The binder covered a patch of helices and loops on a putative PIN family toxin component of a toxin-antitoxin system from a Poribacteria bacterium. This surface mixed aromatic and aliphatic side chains with charged ones and with exposed backbone. All structures and binding outcomes described here were predicted by computation, and none was measured.

Target sequence: MHPVAVYDTNVLISGMIWGGVPYDCLRLAQGNKVAGLTCDEILDEFFEKLTAKFNFPVPQTEKIVEDLLRFLQRVEIPGELKGAAPDADDDMVLECAVVGGATHIVTGNMKHLLPIRSYQGILIVTPADFLAQFRY

Starting binder: SEKEEYAADAKESLKEVNAILGGKDPELAKLVKQVLDLLDKGDYDPKKLESAIKKLEAFRKKYKDDPEGKEAVPYISLANRNLDMILRQ

In silico complex, binder last:
């Protein structure tokens, strides 16, 4: 069985823009070693952070979102999960994982997501810990 | 091909870097021209592209907070992303 992973917004940004271990995690989905999931709410945050915070131009940011959708499968979430994490943006990551049947959430969020450790049987792990499962 | 698509996108971003900073930073202008020439020839040698990425990253750090050059920073990042995508094919 392949792992099924949801990536939080910052892992997507780090991997797609700056590379490194977060990108190596995303390549597992590109190469079909894992199933990668996302939702419109995560992609909207991704787009907003790149264009508003990092001043990336809109057309090029749209192309990066298109690249993500070539290997991430979209999950439609109802937006009904509230207060599972301290931040509403984290609630949507948890909801995407539950609705999509994920086995893992890949995040660097030490304050809000990683302390949960697991949610409804879904493991919450760093990019480094996730990638380590596939090296040996 | 996917490599040619990434190369076209990298060239688009590098032309913007040159438009913003090329007249103000001759070393960056020289680097941008060298990378554009590689991409125009379809020369995707990993060592050359990795060297270009490292040099462009140094310029991104140079300008990230610079009032005159920070508008170029997203285009440097986009260029490096597209060069790295060529390498990862």
């Amino acid at each position: 069985m392949h792992p099924v992973a949801v990536y939080d917004t910052n892992v997507l940004i780090s991997g797609m823009i700056w590379g490194g271990v977060p990108y190596d995690c995303l390549r597992l989905a590109q190469g079909n070693k894992v199933a990668g999931l996302t939702c419109d709410e995560i992609l909207d945050e991704f787009f907003e952070k790149l264009t508003a915070k990092f001043n990336f131009p809109v057309p090029q940011t749209e192309k990066i979102v298109e690249d993500l959708l070539r290997f991430l499968q979209r999950v439609e979430i109802p937006g009904e999960l509230k207060g599972a994490a301290p931040d509403a943006d984290d609630d949507m990551v948890l909801e995407c994982a539950v609705v999509g049947g994920a086995t893992h959430i890949v995040t660097g969020n030490m304050k809000h997501l990683l302390p949960i450790r697991s949610y409804q049987g879904i493991l919450i792990v760093t990019p480094a810990d996730f990638l380590a499962q596939f090296r040996y | 091909s996917e490599k040619e698509e990434y190369a076209a996108d990298a060239k688009e971003s590098l032309k913007e870097v040159n438009a913003i900073l090329g007249g103000k930073d001759p070393e960056l202008a020289k680097l941008v021209k060298q990378v554009l020439d590689l991409l125009d020839k379809g020369d995707y040698d990993p060592k050359k592209l990795e060297s270009a990425i490292k040099k462009l990253e140094a310029f991104r750090k140079k300008y990230k907070d610079d009032p005159e050059g920070k508008e170029a920073v997203p285009y440097i990042s986009l260029a490096n992303r597209n060069l790295d995508m060529i390498l990862r094919q």

The starting design, an 89-residue minibinder, met the target mainly through helix 4, which ran from the target loop at N55, F56 and P57, past target M16, I64 and D67, to target Y23 and R27. Binder helix 1 added a salt bridge to target K63. In each round, a script made substitutions in the reference, meaning the best binder up to that point.

## Round 1: R81Y/D84W/R88Y

On binder helix 4, R81 hydrogen-bonded to the backbone of target M16, lay against target I64 and paired with target D67. Binder D84 grazed target Y23, while binder R88 rested on that ring, close to the like charge of target R27.

The model rated the variant more likely to bind, and it became the reference. Y81 packed against target M16 and I64 and hydrogen-bonded to D67, which binder Y6 now also engaged. W84 still only grazed target Y23, and Y88 bonded to the backbone of target Q30. Better nonpolar packing and less charge repulsion may both have helped.

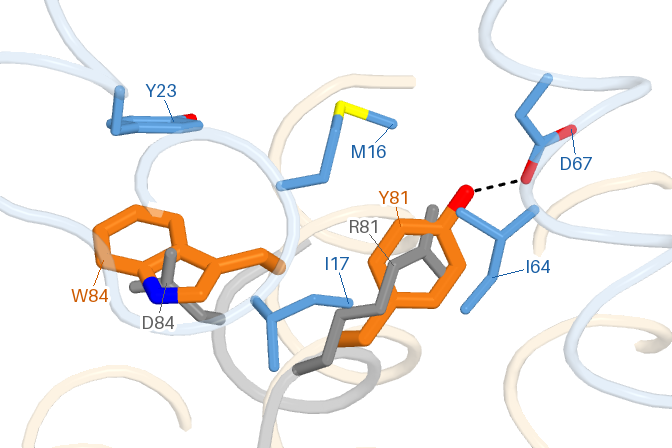
R81Y/D84W, with old side chains in gray, new ones in orange and target M16, I17, Y23, I64 and D67 in blue. Each close-up shows one of several predicted models, with close polar atoms joined by dashes; the description keeps to bonds found in a majority of the models.

## Round 2: E2H/E12D/R60V/L78I

On binder helix 1, E2 formed a salt bridge with target R70 and E12 brushed target Q60. Binder R60, on helix 3, lay against target W18, and L78, on helix 4, against target F56, P57 and Q60.

Binding became more likely by the model, and all four substitutions were carried forward. H2 hydrogen-bonded to target R70, D12 had no lasting contact, and V60 and I78 kept their predecessors' partners. Binder S77 gained packing and a backbone hydrogen bond with target I17, and binder W84 reached target R27. The binder may have settled more closely, though no substitution could be credited alone.

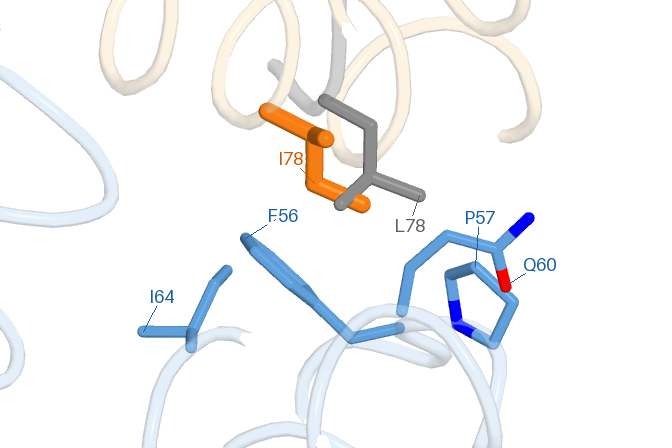
L78I beside target F56, P57, Q60 and I64.

## Round 3: P74A

Binder P74, early in helix 4, sat against target N55 and F56. With alanine there, the design was far less likely to bind, by the model, and the reference stood. A74 touched only target F56, and binder S77 lost its hold on target I17. The proline ring probably supplied both packing surface and rigidity at this end of the helix.

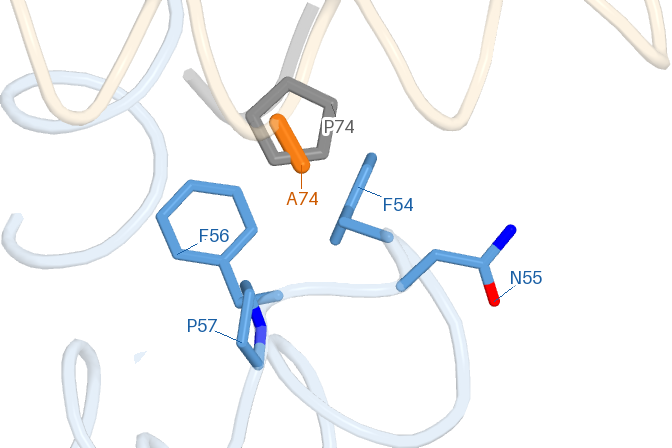
P74A beside target F54, N55, F56 and P57.

## Round 4: E57K/K61I

On binder helix 3, E57 skimmed target W18, G19 and G20, and K61 skimmed target W18. The model judged this variant less likely to bind, so it was dropped. K57 hydrogen-bonded to the backbone of target W18, but I61 found no steady partner and binder S77 came away from target I17. The new bond may not have repaid that loss.

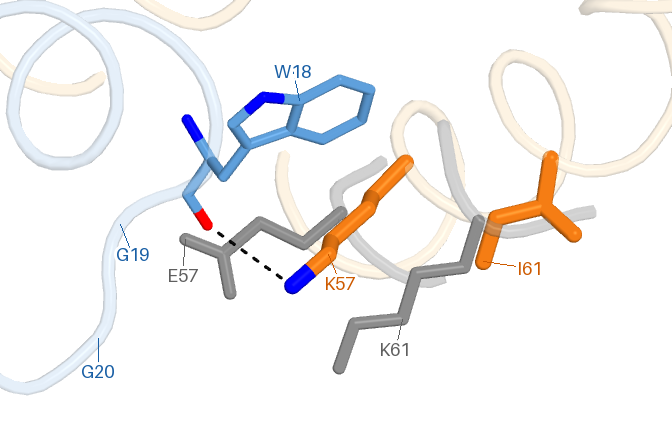
E57K/K61I near target W18, G19 and G20.

## Round 5: E5W/P74D/Y81L/W84Y

Binder E5 had no steady contact, whereas P74 met target N55 and F56, Y81 met target M16, I64 and D67, and W84 met target Y23 and R27. By the model, the variant was far less likely to bind, and it was discarded. It could not be placed reliably on the target. Altering three packing residues together plausibly undid the fit of helix 4.

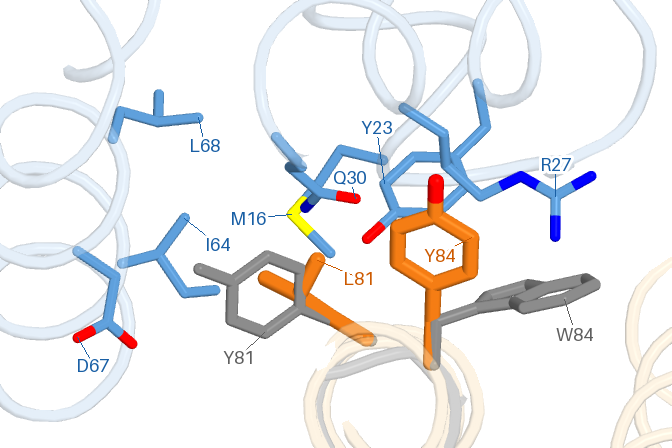
Y81L/W84Y laid onto the reference pose, near target M16, Y23, R27, I64 and D67.

## Round 6: Y6M/D9P/E57Q/Y75R

Binder Y6 lay on target D67 and hydrogen-bonded to target R70, while D9 paired with target K63. Binder E57 skimmed target W18 to G20, and Y75 rested on target P57.

The modelled likelihood of binding fell sharply, and nothing was kept. M6 and R75 made only glancing contact and P9 nothing steady. Q57 bonded to the backbone of target I17 and W18, but binder S77 and Y81 lost their hydrogen bonds to target I17 and D67. Besides removing a salt bridge, proline may have distorted helix 1.

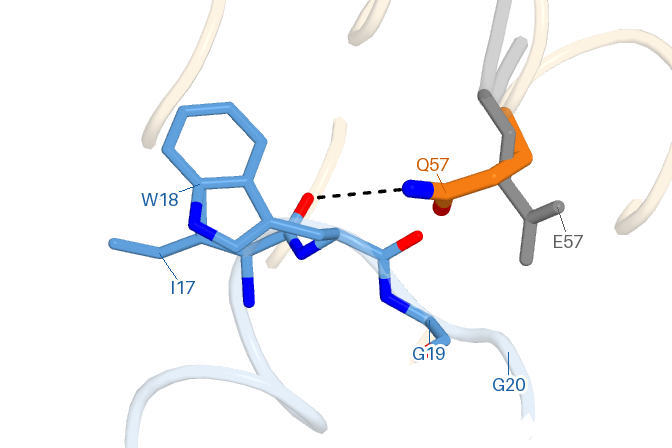
E57Q beside target I17, W18, G19 and G20.

## Round 7: D9A

Binder D9 formed the salt bridge from helix 1 to target K63. Alanine left the design far less likely to bind in the model, so aspartate stayed. A9 made no lasting contact and no other contact changed, suggesting that the charge pair itself mattered.

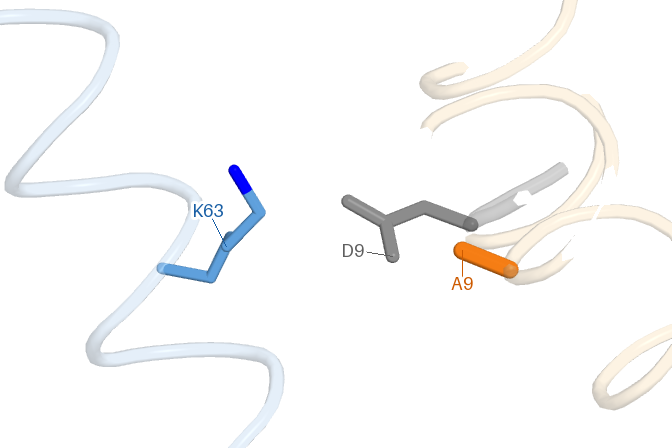
D9A opposite target K63.

## Round 8: V60R

Binder V60 rested on target W18, and this substitution restored the starting arginine. The model found binding far less likely, and valine was retained. R60 still lay on target W18, but binder S77 lost target I17 and binder W84 lost target R27. A compact nonpolar residue here probably let helix 4 seat closely, which would account for some of the gain in round 2.

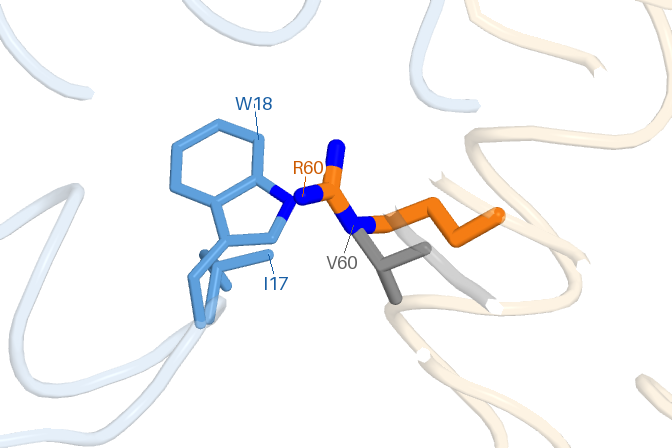
V60R beside target I17 and W18.

## Round 9: W84Y

Binder W84 spanned target Y23 and R27. The tyrosine variant was less likely to bind, by the model, and was set aside. Y84 kept target Y23 but not R27, although the backbone of binder Y88 gained a hydrogen bond to target Q30. The larger indole ring seemed better able to cover this stretch.

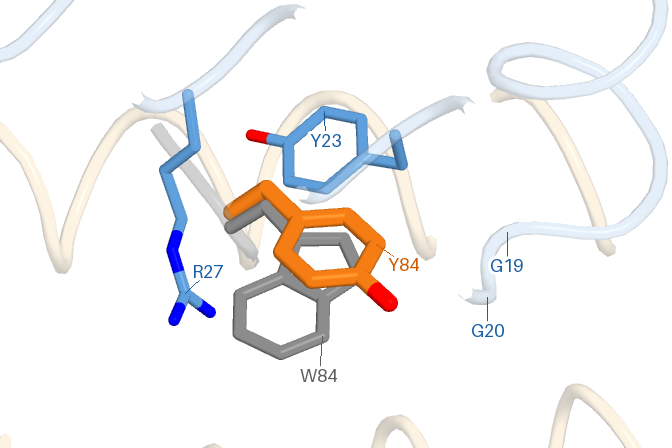
W84Y near target G19, G20, Y23 and R27.

## Round 10: E5R/Y6R/D9N/M85L

Binder E5 had no steady partner, Y6 engaged target D67 and R70, D9 paired with target K63, and M85 brushed target Y23 and Q30. Together the substitutions made binding far less likely in the model, and the reference held. R6 formed a salt bridge with target D67, but both new arginines sat near target R70. N9 only grazed target K63, and L85 target Q30 and D67. Repulsion and the loss of binder D9 were the likely costs.

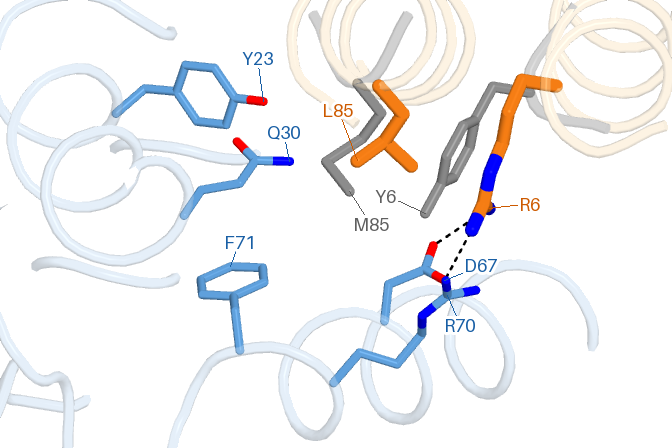
Y6R/M85L near target Y23, Q30, D67, R70 and F71.

## Round 11: E5D/D9E/P74A

Binder E5 lacked a steady contact, D9 paired with target K63, and P74 lay against target N55 and F56. The variant came out far less likely to bind, by the model, and was not adopted. D5 stayed free and E9 preserved the salt bridge, but A74 lost target N55 and binder S77 lost target I17. This repeated round 3, so P74A could have been sufficient cause.

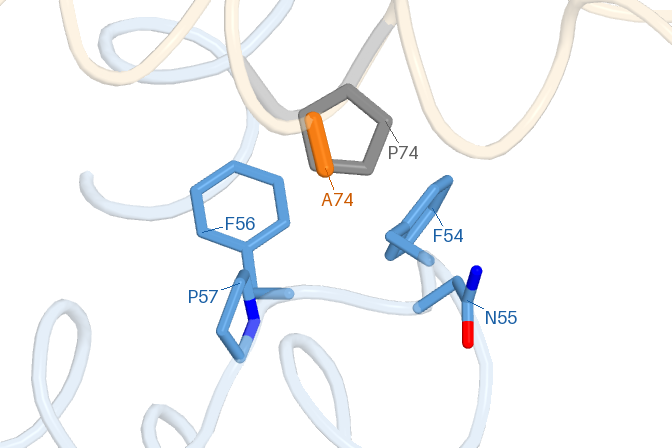
P74A against target F54, N55, F56 and P57.

## Round 12: Y6F/S77N/I78L

Binder Y6 touched target D67 and R70. Binder S77 bonded to the backbone of target I17 and nestled against target I17 and F56, while I78 covered target F56, P57 and Q60. The model made this variant far less likely to bind, and it was dropped. No dependable bound arrangement emerged. Leucine had fitted in the starting design, so crowding by N77 or loss of the Y6 hydroxyl seemed likelier causes.

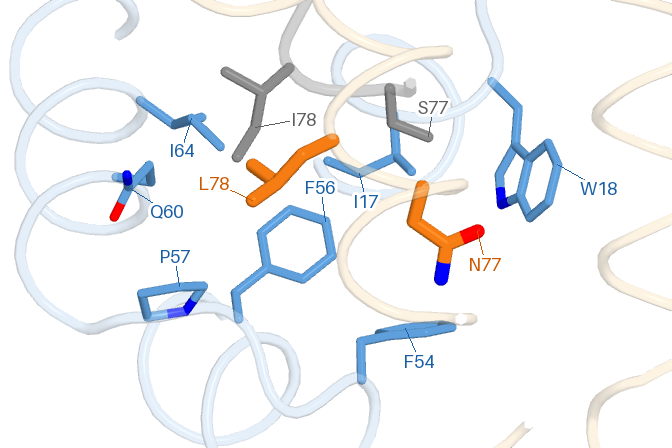
S77N/I78L near target I17, W18, F56, P57 and Q60.

## Round 13: I78Y/M85L

Binder I78 fitted against target F56, P57 and Q60, and M85 lightly touched target Y23 and Q30. Binding was far less likely with this pair, by the model, and neither was kept. The variant's position was too uncertain to assign contacts. Tyrosine may have been too bulky for the isoleucine's space, though its effect was not separated from that of M85L.

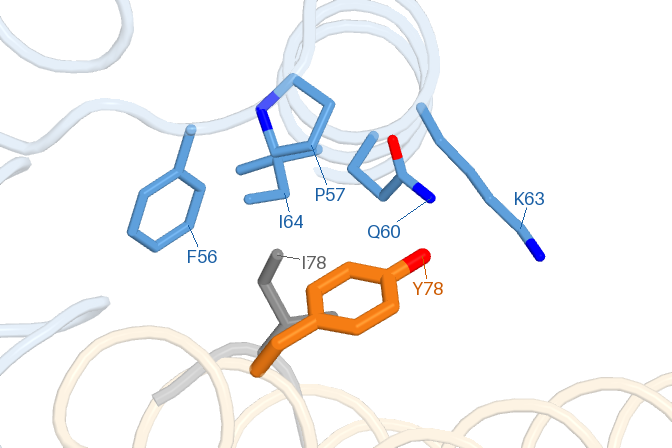
I78Y beside target F56, P57, Q60, K63 and I64.

## Round 14: E5M/Y81I/Y88F

Binder E5 had no regular partner. Binder Y81 lay on target M16 and I64 and bonded to target D67, and Y88 lay on and bonded to target R27. The model rated the variant far less likely to bind, leaving the reference in place. It could not be docked with confidence. Isoleucine may have lacked the ring's reach, and F88 had no hydroxyl to offer target R27.

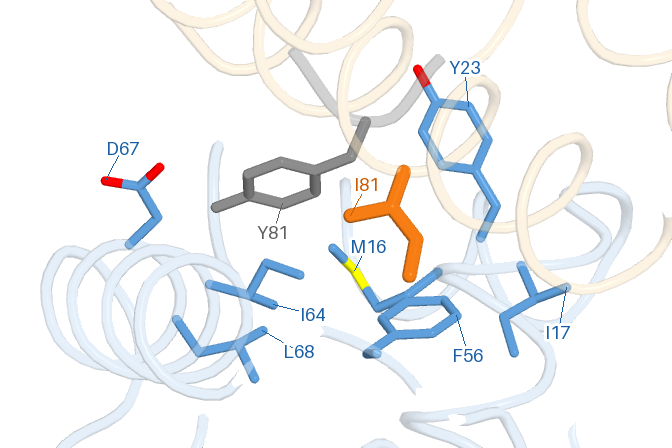
Y81I among target M16, Y23, I64, D67 and L68.

## Round 15: D9Y/Y75F

Binder D9 paired with target K63, and Y75 leaned on target P57. This variant was less likely to bind, by the model, and was not carried forward. F75 kept the contact with target P57, while Y9 packed along target K63. That packing probably made up only partly for the missing negative charge.

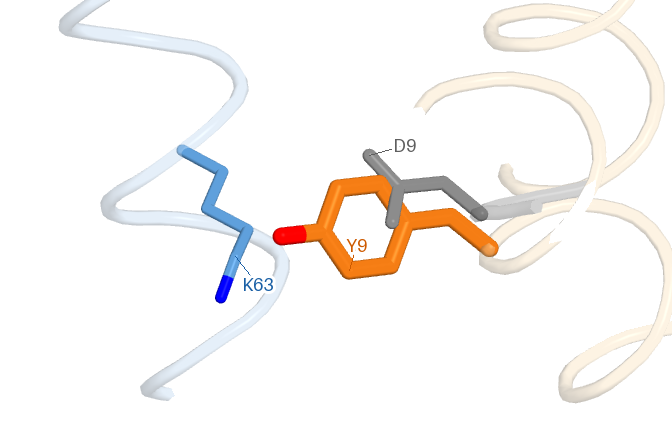
D9Y beside target K63.

## Round 16: S77E/Y81F/Y88E

Binder S77, Y81 and Y88 hydrogen-bonded to target I17, D67 and R27 respectively, and each also packed against its partner. By the model, binding became far less likely, and the set was rejected. No trustworthy placement was found. One plausible cause was glutamate at binder position 77, which would push a long, charged side chain against target I17 and F56, but the effects could not be separated.

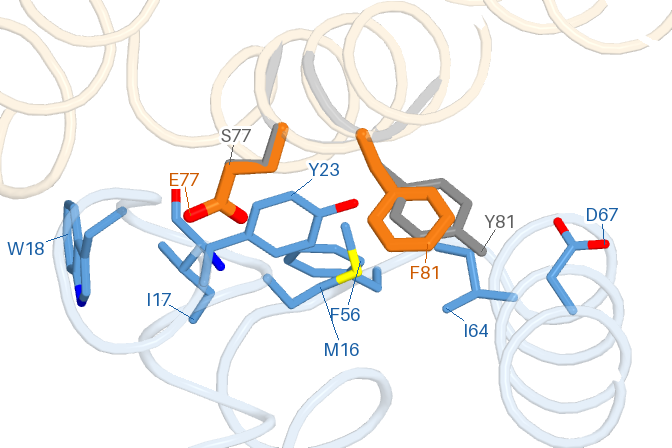
S77E/Y81F laid onto the reference pose, near target M16, I17, F56, I64 and D67.

## Round 17: E5D/Y81F

Binder E5 made no steady contact, while Y81 lay on target M16, I64 and D67 and hydrogen-bonded to the last. The model found this variant more likely to bind, and it became the reference.

D5 remained free. F81 gave up the hydrogen bond but extended its packing to target Y23 and L68. Binder H2, M85 and Y88 gained packing with target R70, F71 and Q30 respectively. A ring without a hydroxyl probably sat better in this largely nonpolar site, though a contribution from E5D could not be excluded. The result also pointed to S77E or Y88E as the problem in round 16.

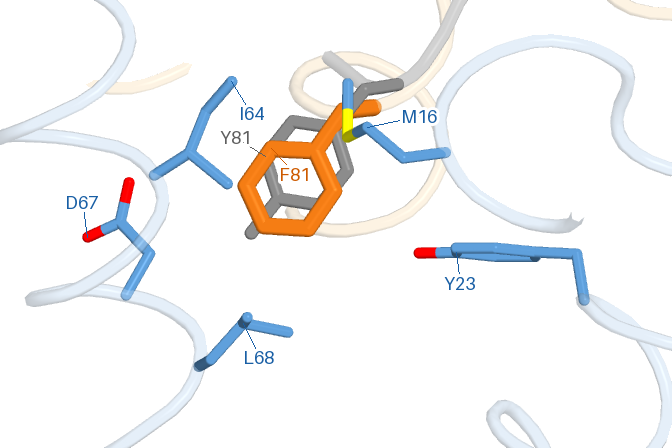
Y81F among target M16, Y23, I64, D67 and L68.

## Round 18: F81V/M85H

Binder F81 contacted target M16, Y23, I64, D67 and L68, and M85 lay on target D67 and F71. The design became far less likely to bind in the model, so both residues stayed as they were. Its bound position was unresolved. Valine probably left the ring's space underfilled, and the more polar histidine may have packed less well than methionine.

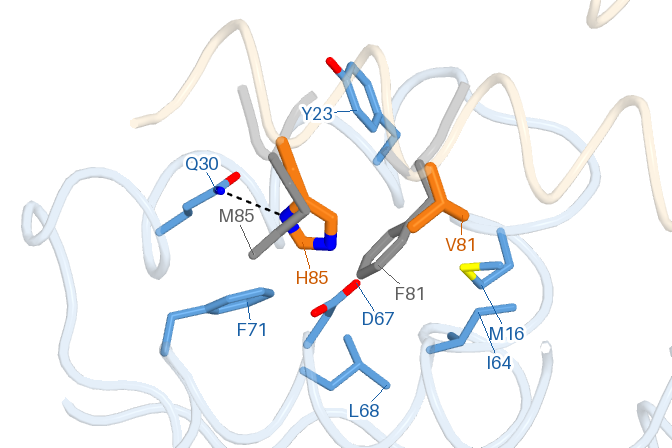
F81V/M85H near target M16, Y23, I64, D67, L68 and F71.

## Round 19: K64I

Binder K64, on helix 3, rested against target W18. With isoleucine, the design was far more likely to bind, by the model, and it became the reference. Binder I64 touched the same tryptophan, and binder H2 stopped packing against target R70, so the contacts alone did not explain the gain. A branched nonpolar side chain may have covered the indole better than a flexible, charged one.

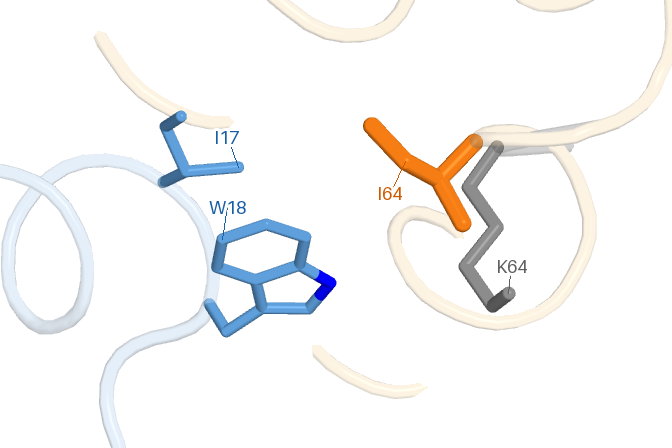
K64I beside target I17 and W18.

## The resulting design

Best binder overall: SHKEDYAADAKDSLKEVNAILGGKDPELAKLVKQVLDLLDKGDYDPKKLESAIKKLEAFVKKYIDDPEGKEAVPYISIANFNLWMILYQ

This design, from round 19, carried E2H/E5D/E12D/R60V/K64I/L78I/R81F/D84W/R88Y. By the model, it was far more likely to bind than the starting design, and its interface was predicted with confidence.

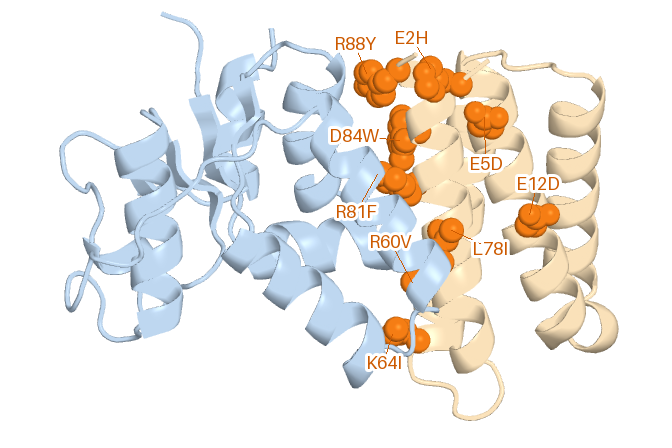
The final complex, with the target in pale blue, the binder in pale orange and side chains that differ from the start as orange spheres.

## What the predictions favored

The predictions favored an interface carried by binder helix 4, with an aromatic ring at position 81, preferably phenylalanine, among target M16, Y23, I64 and L68. Toward one end, binder W84, M85 and Y88 covered target Y23, R27, Q30 and F71. Toward the other, compact residues did best: proline at 74 and isoleucine at 78 on the loop around target F56, and serine at 77 bonded to the backbone of target I17. On the flanks, the model preferred branched nonpolar residues at binder 60 and 64 against target W18, and aspartate at binder 9 opposite target K63. Binder Y6 remained bonded to target D67 and R70.

Single substitutions argued against alanine at binder 9 or 74, long positive side chains at 60 or 64, and a smaller ring at 84. With less certainty, since they came in combinations, the predictions also disfavored aliphatic residues at binder 81, larger ones at 77 or 78, and positive charges on helix 1 near target R70.